The target is a cadherin domain of human protocadherin gamma-C4.

Target sequence: PRQQLDLEIGEAAPPGQRFPLEKAQDADVGSNSISSYRLSSNEHFALDVKKRSDGSLVPELLLEKPLDREKQSDYRLVLTAVDGGNPPRSGTAELRVSVLDVNDNAPAF

Starting nanobody, numbered sequentially along the chain: DVQLVESGGGLVQPGGSLRLSCAASGFTFSDYGMGWFRQAPGKEREFIGAIAGSGLAIFYAISEKGRFTISRDNSKNTLYLQMNSLRPEDTAVYYCAKDKDPTKTWHDDYDYWGQGTLVTVSS

Folding the sequences together gives this model.
Amino acid sequence: PRQQLDLEIGEAAPPGQRFPLEKAQDADVGSNSISSYRLSSNEHFALDVKKRSDGSLVPELLLEKPLDREKQSDYRLVLTAVDGGNPPRSGTAELRVSVLDVNDNAPAF
Amino acid sequence: DVQLVESGGGLVQPGGSLRLSCAASGFTFSDYGMGWFRQAPGKEREFIGAIAGSGLAIFYAISEKGRFTISRDNSKNTLYLQMNSLRPEDTAVYYCAKDKDPTKTWHDDYDYWGQGTLVTVSS
């Protein structure tokens, strides 16, 4: 896998936010259509996959649990796309999530 | 009505820096995600990245994160693209675009576009 996708999220971001990923790809994953996406195991993010009217899939990253930059400021996740071939082929991209220190207000003590 | 006006383009030497601005009007700026795109001569338009309406989340579609930084100032209704360490292959017309849907962090549909600002990187 050679593709790297970069996402920066402020640590104050509320759970429930969605981050579409499909516009980030600059390499084909093989066949004409993707049949599924998978995301590597992690504590904070889930993968939600929407289907367009033309049948193509749109992967979205979903923030499920709050981020805490002091506990972990960087996540390296693997997104896998699998086509519908026989045998199926797959491609991977590394998704790097960087947690930003968003200090828009005075620090709470 | 919605208007997006890019500025800050120009001629710059390789290794130089430019800061592009996109002045927005005609909508509640902070409600919408915004995107930056570019189109080099003879090539298709390329997505650079997007920023949430709040400014709290930024996505980079091209591995330009180390050289390009997207930001916004909602009090000035302005979107920015800071470009550092510029190379000749960064020569393009740069466009800002307004996300269609205010209920999303950002979306892959953009309904209004600026006219673009030309960046030329040449020695």
């Amino acid at each position: 896998p050679r593709q790297q996708l970069d996402l920066e999220i402020g640590e104050a971001a509320p759970p429930g936010q969605r981050f579409p990923l499909e516009k980030a790809q600059d390499a084909d994953v093989g066949s004409n259509s993707i049949s599924s996406y998978r995301l590597s195991s992690n504590e904070h993010f889930a993968l939600d996959v929407k289907k367009r009217s033309d049948g193509s899939l749109v992967p979205e990253l979903l923030l499920e649990k709050p981020l805490d930059r002091e506990k972990q400021s960087d996540y390296r996740l693997v997104l896998t796309a699998v086509d519908g071939g026989n045998p199926p082929r797959s491609g991977t991209a590394e998704l790097r999530v960087s947690v930003l220190d968003v200090n828009d207000n005075a620090p709470a003590f | 009505d919605v208007q997006l006006v890019e500025s800050g383009g120009g001629l710059v030497q390789p290794g130089g820096s430019l800061r592009l601005s996109c002045a927005a009007s005609g909508f509640t700026f902070s409600d919408y995600g915004m995107g930056w795109f570019r189109q080099a001569p003879g090539k298709e338009r390329e997505f650079i990245g997007a920023i949430a309406g709040s400014g709290l989340a930024i996505f980079y579609a091209i591995s330009e994160k180390g050289r390009f930084t997207i930001s916004r100032d909602n009090s000035k209704n302005t979107l920015y693209l800071q470009m550092n360490s510029l190379r000749p292959e960064d020569t393009a017309v740069y466009y800002c675009a307004k996300d269609k849907d205010p209920t999303k962090t950002w979306h892959d549909d953009y309904d209004y576009w600026g006219q673009g600002t030309l960046v030329t990187v040449s020695s």

All structures and binding effects here come from computation, not measurement.

## Mutant 1: W106F

W106F may render the binder less potent than the starting design. The edit shrinks an aromatic side chain in CDR3 and removes its hydrogen-bond donor. Neither version can be placed reliably on the target, so contacts cannot explain the loss. The start remains the working design.

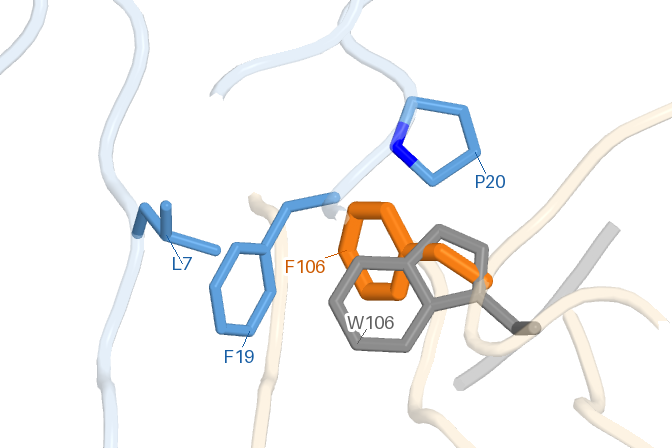
W106F near target Leu7, Phe19 and Pro20, with the old side chain gray, the new one orange and target residues blue. In every panel, a dashed line is a polar contact in that particular model; the text counts only contacts that most of the models share.

## Mutant 2: F59M/D108L

Here is what F59M/D108L does: it greatly raises predicted affinity. A credible pose now emerges, with Leu108 in CDR3 resting against target Glu22, and Met59 in CDR2 grazing target Asp6, Leu7, Pro20 and Glu22. Removing a negative charge near a glutamate may help, as may a more flexible side chain at 59, but the two effects cannot be separated. Both edits enter the working design.

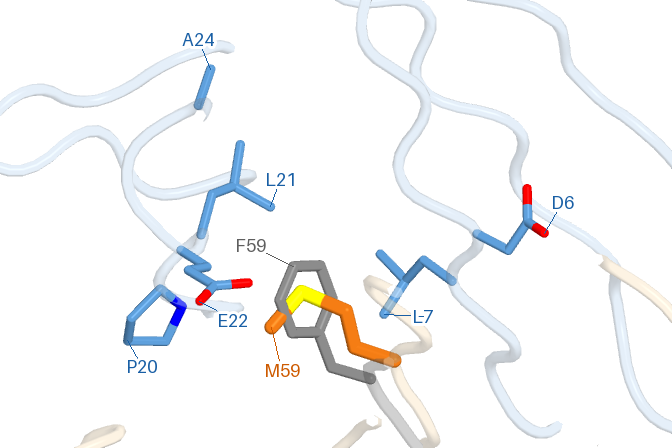
F59M with target Asp6, Leu7, Pro20, Leu21 and Glu22.

## Mutant 3: I58Y

After I58Y, the binder is predicted to hold the target far more loosely than the working design does. This CDR2 position keeps its backbone hydrogen bond to target Glu8, and tyrosine adds packing against target Glu8 and Leu100. Those contacts do not explain the loss, though the ring may be too bulky here. Ile58 stays.

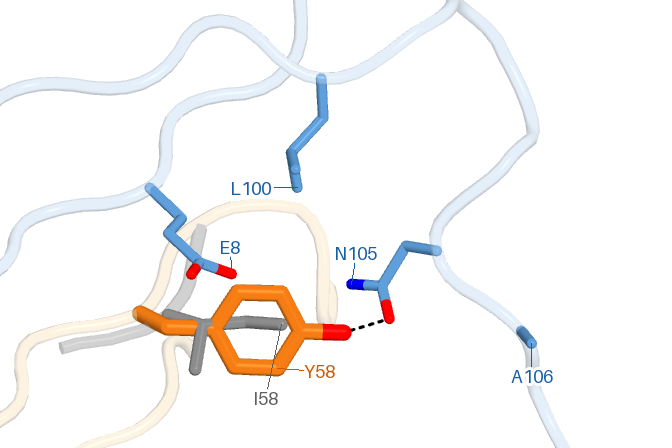
I58Y with target Glu8, Leu100, Asn105 and Ala106.

## Mutant 4: H107T

H107T leaves the nanobody a stronger predicted binder. Neither residue at this CDR3 position makes lasting contact with the target, but nearby binder Thr105 switches from packing against target Gln17 to hydrogen bonding with it. The benefit may therefore be indirect, through the shape of the loop. The edit is carried forward.

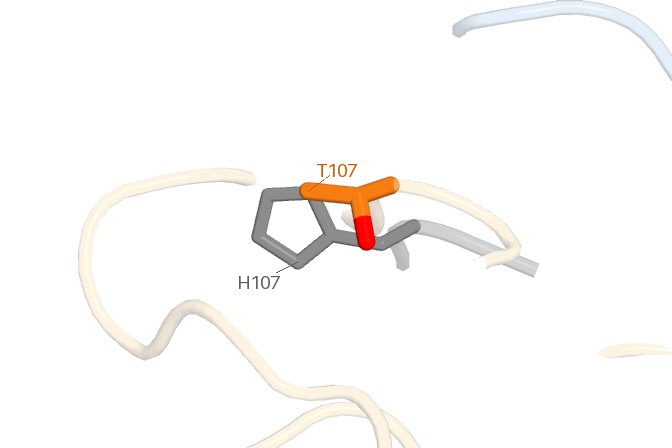
H107T, with no target residue near enough to draw.

## Mutant 5: L108V

L108V may make the binder less potent than the working design. Leu108 lies against target Pro20, whereas valine meets target Glu22. In the binder's framework, Phe47 moves from target Glu22 to Lys23, and Ser63 loses its hydrogen bond to target Asp6. Leucine's longer reach probably suits the nonpolar proline ring, and Leu108 is retained.

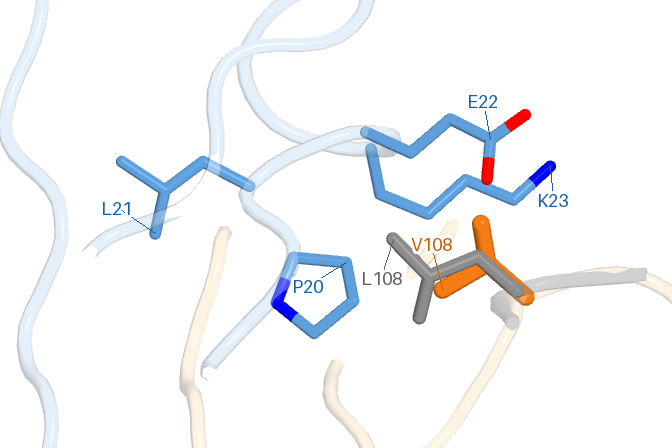
L108V with target Pro20, Leu21, Glu22 and Lys23.

## Mutant 6: M59K/D109E

M59K/D109E sharply lowers computed affinity. Beforehand, Met59 sits against target Leu21 and Glu22, while Asp109 in CDR3 has no stable partner on the target. Afterwards, no dependable pose is found. Partly burying a lysine charge could be costly, but either edit may be responsible. Neither is kept.

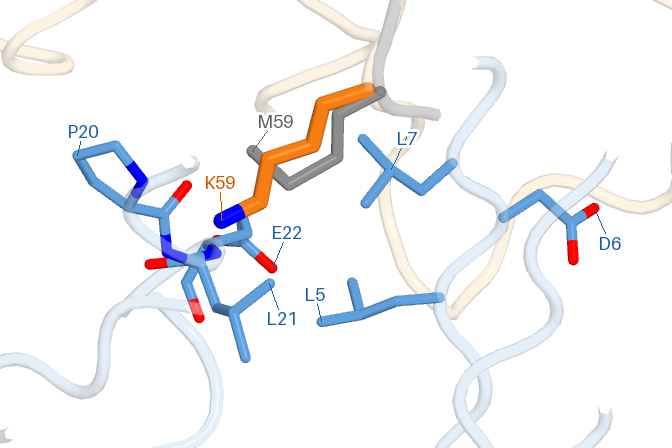
M59K, laid onto the earlier design's pose, with target Leu5 to Leu7 and Pro20 to Glu22.

## Mutant 7: L56F

After L56F, the binder is expected to grip the target more tightly than the working design does. This CDR2 position retains its backbone hydrogen bond to target Gly10, and the ring adds packing against target Ala13, Gln17 and Phe19. A flat aromatic face plausibly covers that patch better than leucine.

Elsewhere, binder Asp109 gains a salt bridge with target Arg52, while binder Ser63 and Thr105 lose their hydrogen bonds to target Asp6 and Gln17, and binder Trp106 leaves target Phe19. Phe56 joins the working design.

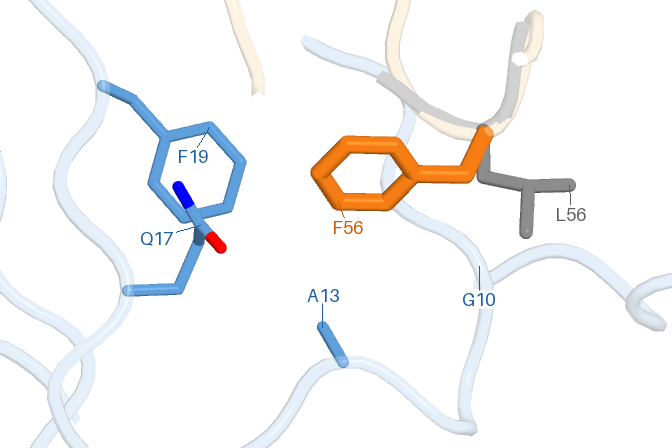
L56F with target Gly10, Ala13, Gln17 and Phe19.

## Mutant 8: W106M

W106M leaves the nanobody a much weaker binder in the model. Trp106 packs against target Leu7 and Pro20 and hydrogen bonds to the Pro20 backbone. Methionine keeps only the Pro20 packing, the pose shifts, and binder Phe56 loses target Gln17 and Phe19. The indole seems to anchor the binder by combining a broad surface with a hydrogen-bond donor, which also fits the result of W106F. Trp106 stays.

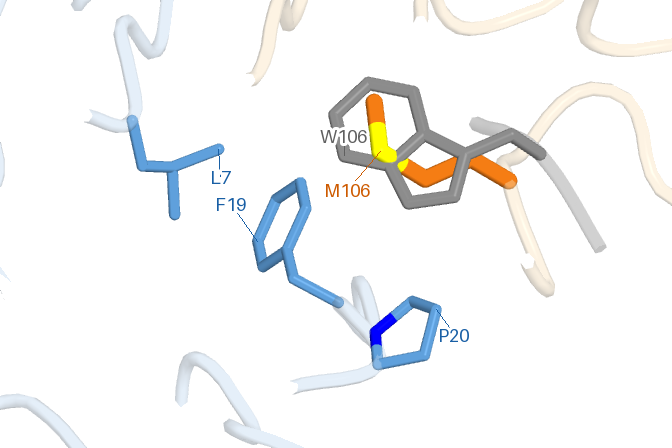
W106M with target Leu7, Phe19 and Pro20.

## Mutant 9: T105E

T105E may render the binder far less potent than the working design. Thr105, in CDR3, nestles against target Gln17 and Phe19 and hydrogen bonds to the backbone of target Arg18. Glutamate trades all this for a hydrogen bond to Gln17, and binder Trp106 replaces Phe56 on target Phe19. A long, charged side chain appears ill suited to this snug site, and the edit is dropped.

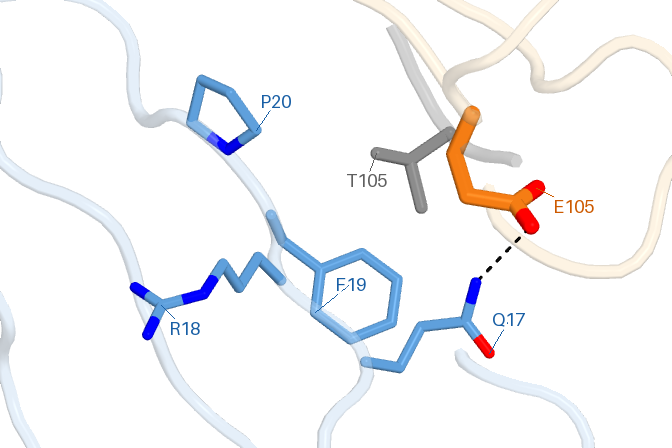
T105E with target Gln17, Arg18, Phe19 and Pro20.

## Mutant 10: F56Y

Here is the effect of F56Y: predicted affinity falls. The backbone bond to target Gly10 survives, but packing against target Ala13, Gln17 and Phe19 disappears, as does the salt bridge from binder Asp109 to target Arg52. The added hydroxyl may keep the ring from settling on this largely nonpolar patch. Phe56 remains.

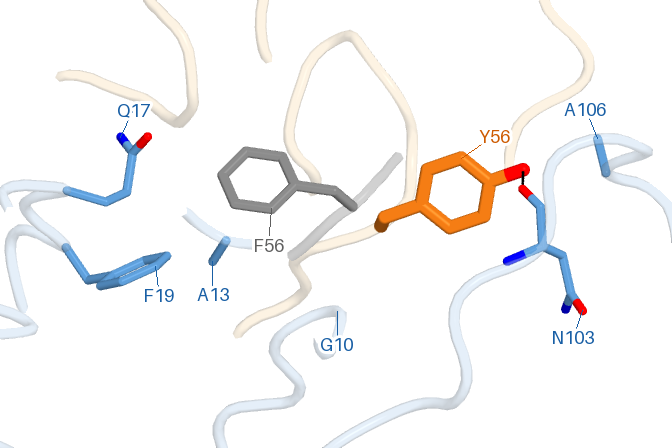
F56Y with target Gly10, Ala13, Gln17 and Phe19.

## Mutant 11: A57L

After A57L, the modelled hold on the target is much looser than the working design's. Ala57, in CDR2, sits against target Phe19, and with leucine there the binder has no reliable pose. Both neighbours in the loop bond to the target's backbone, probably leaving little room for more than a methyl group. Ala57 is kept.

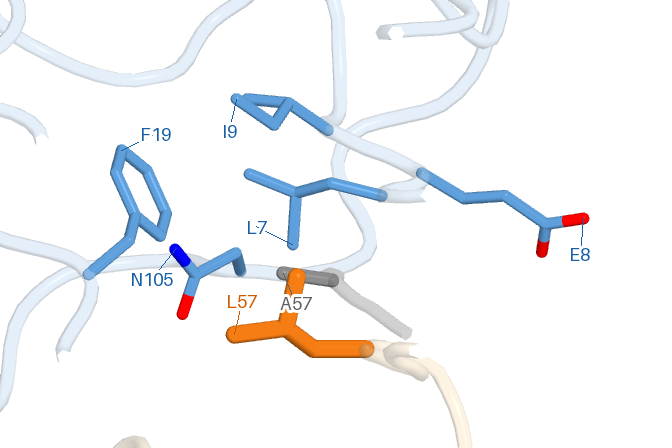
A57L with target Leu7, Glu8, Ile9 and Phe19.

## Mutant 12: I58M

I58M is predicted to leave the nanobody about as good a binder. Methionine preserves the backbone bond to target Glu8 and also packs against that residue, while binder Trp106 gains contact with target Phe19. Extra contacts need not bring a net gain. The working design keeps Ile58.

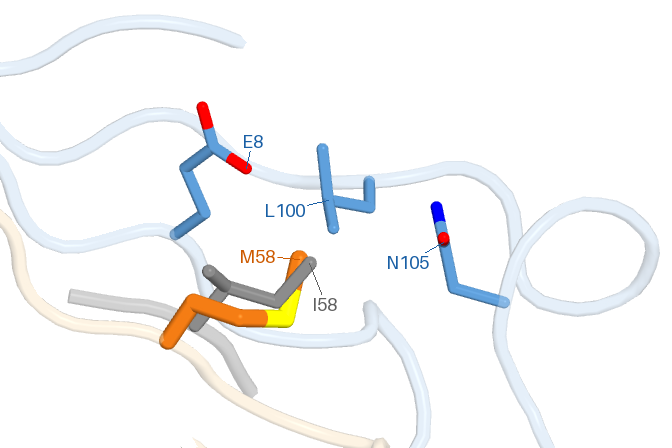
I58M with target Glu8, Leu100 and Asn105.

## Mutant 13: I58T

I58T may leave the binder about as potent as the working design. The smaller, polar threonine makes the same backbone bond to target Glu8. Position 58 thus seems to work mainly through its backbone, accepting several modest side chains, though not tyrosine. The edit is not adopted.

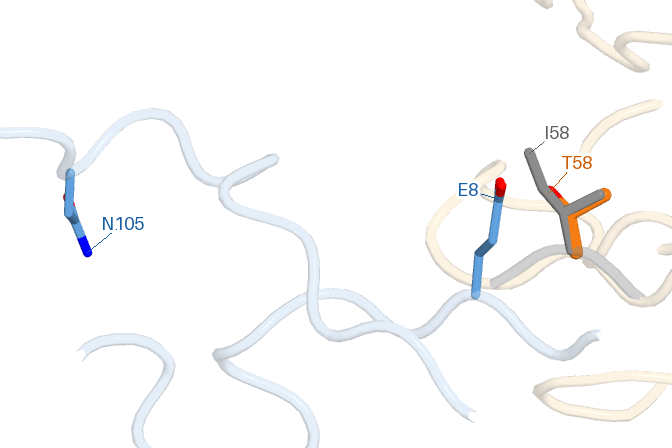
I58T with target Glu8 and Asn105.

## Mutant 14: F56Y/I58L

F56Y/I58L lowers the expected affinity. Both backbone bonds persist, and Leu58 adds packing against target Glu8. Tyr56, however, exchanges the packing on target Ala13, Gln17 and Phe19 for a hydrogen bond to Gln17. Since F56Y alone also fares worse, tyrosine is the likelier cause. Neither edit is retained.

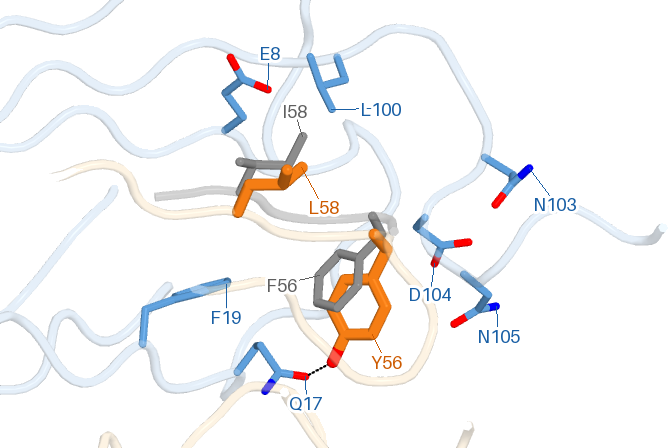
F56Y/I58L with target Glu8, Gln17, Phe19 and Leu100.

## Mutant 15: T105G

After T105G, the binder is predicted to hold on more loosely than the working design does. Glycine gives up threonine's contacts with target Gln17, Arg18 and Phe19. Binder Phe56 also loses target Ala13, and the salt bridge to target Arg52 breaks. Removing the side chain probably leaves a gap and loosens the loop. Thr105 stays.

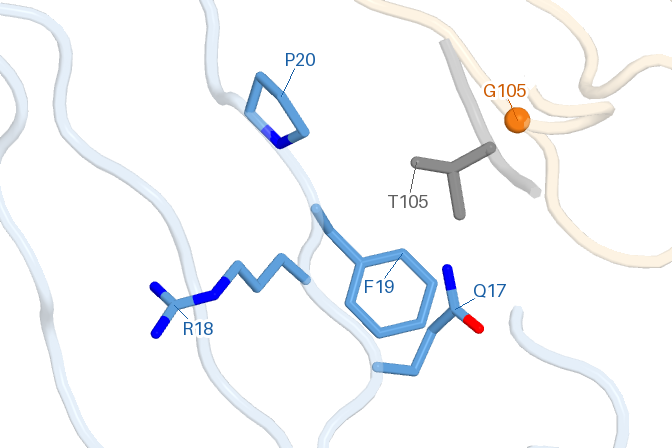
T105G with target Gln17, Arg18, Phe19 and Pro20.

## Mutant 16: M59F/T105G

M59F/T105G leaves the nanobody a far weaker predicted binder. Met59 rests on target Leu21, whereas phenylalanine also reaches target Leu5, Asp6, Leu7 and Glu22. Gly105 again makes no lasting contact, and the pose moves. The loss exceeds that of T105G alone, suggesting that the rigid ring crowds the interface. Both edits are dropped.

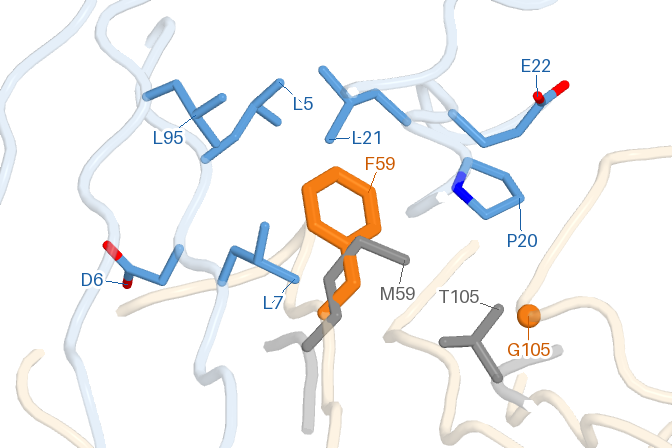
M59F/T105G with target Leu5 to Leu7 and Pro20 to Glu22.

## Mutant 17: K104R

K104R may leave potency about level with the working design's. Lys104, in CDR3, only brushes target Gln17, and arginine lies more fully against it. This contact appears peripheral, and Lys104 is kept.

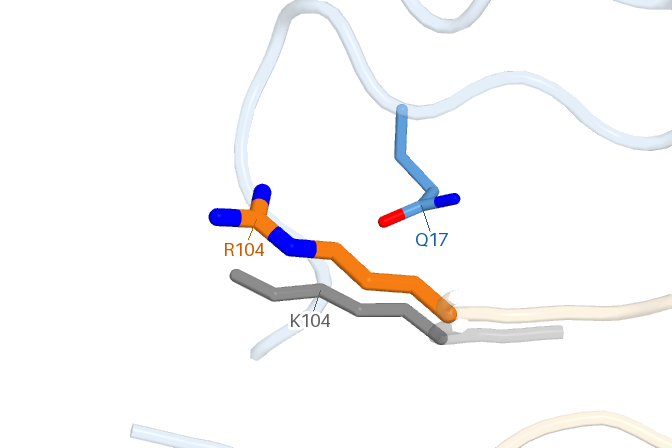
K104R with target Gln17.

## The final design and what the target wants

The best design overall is mutant 7, which carries L56F/F59M/H107T/D108L and is predicted to bind far better than the start, with a confidently modelled interface.

Final sequence: DVQLVESGGGLVQPGGSLRLSCAASGFTFSDYGMGWFRQAPGKEREFIGAIAGSGFAIMYAISEKGRFTISRDNSKNTLYLQMNSLRPEDTAVYYCAKDKDPTKTWTLDYDYWGQGTLVTVSS

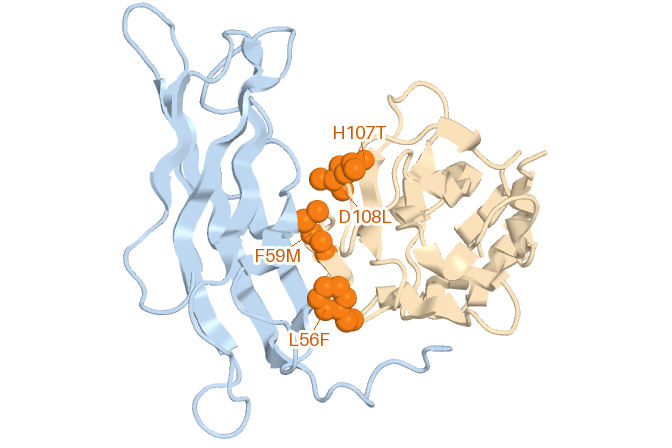
The final complex, with the target pale blue, the binder pale orange and side chains that differ from the start as orange spheres.

The predictions favor a binder that pairs with a target strand, backbone to backbone: binder Phe56, Ile58 and Tyr60 bond to target Gly10, Glu8 and Asp6, respectively. Along this stretch they prefer phenylalanine over leucine or tyrosine at 56, a small alanine at 57, a modest side chain at 58 and flexible methionine at 59.

In CDR3, they favor a compact threonine at 105 against target Gln17 to Phe19, tryptophan at 106 on target Leu7 and Pro20, and leucine at 108 on target Pro20 and Leu21. Binder Thr107 seems to help indirectly, while binder Asp109 pairs with target Arg52 and framework Phe47 rests on target Glu22.

They disfavor bulk at 57, aromatic rings at 58 and probably 59, glutamate or glycine at 105, and smaller side chains at 106 or 108.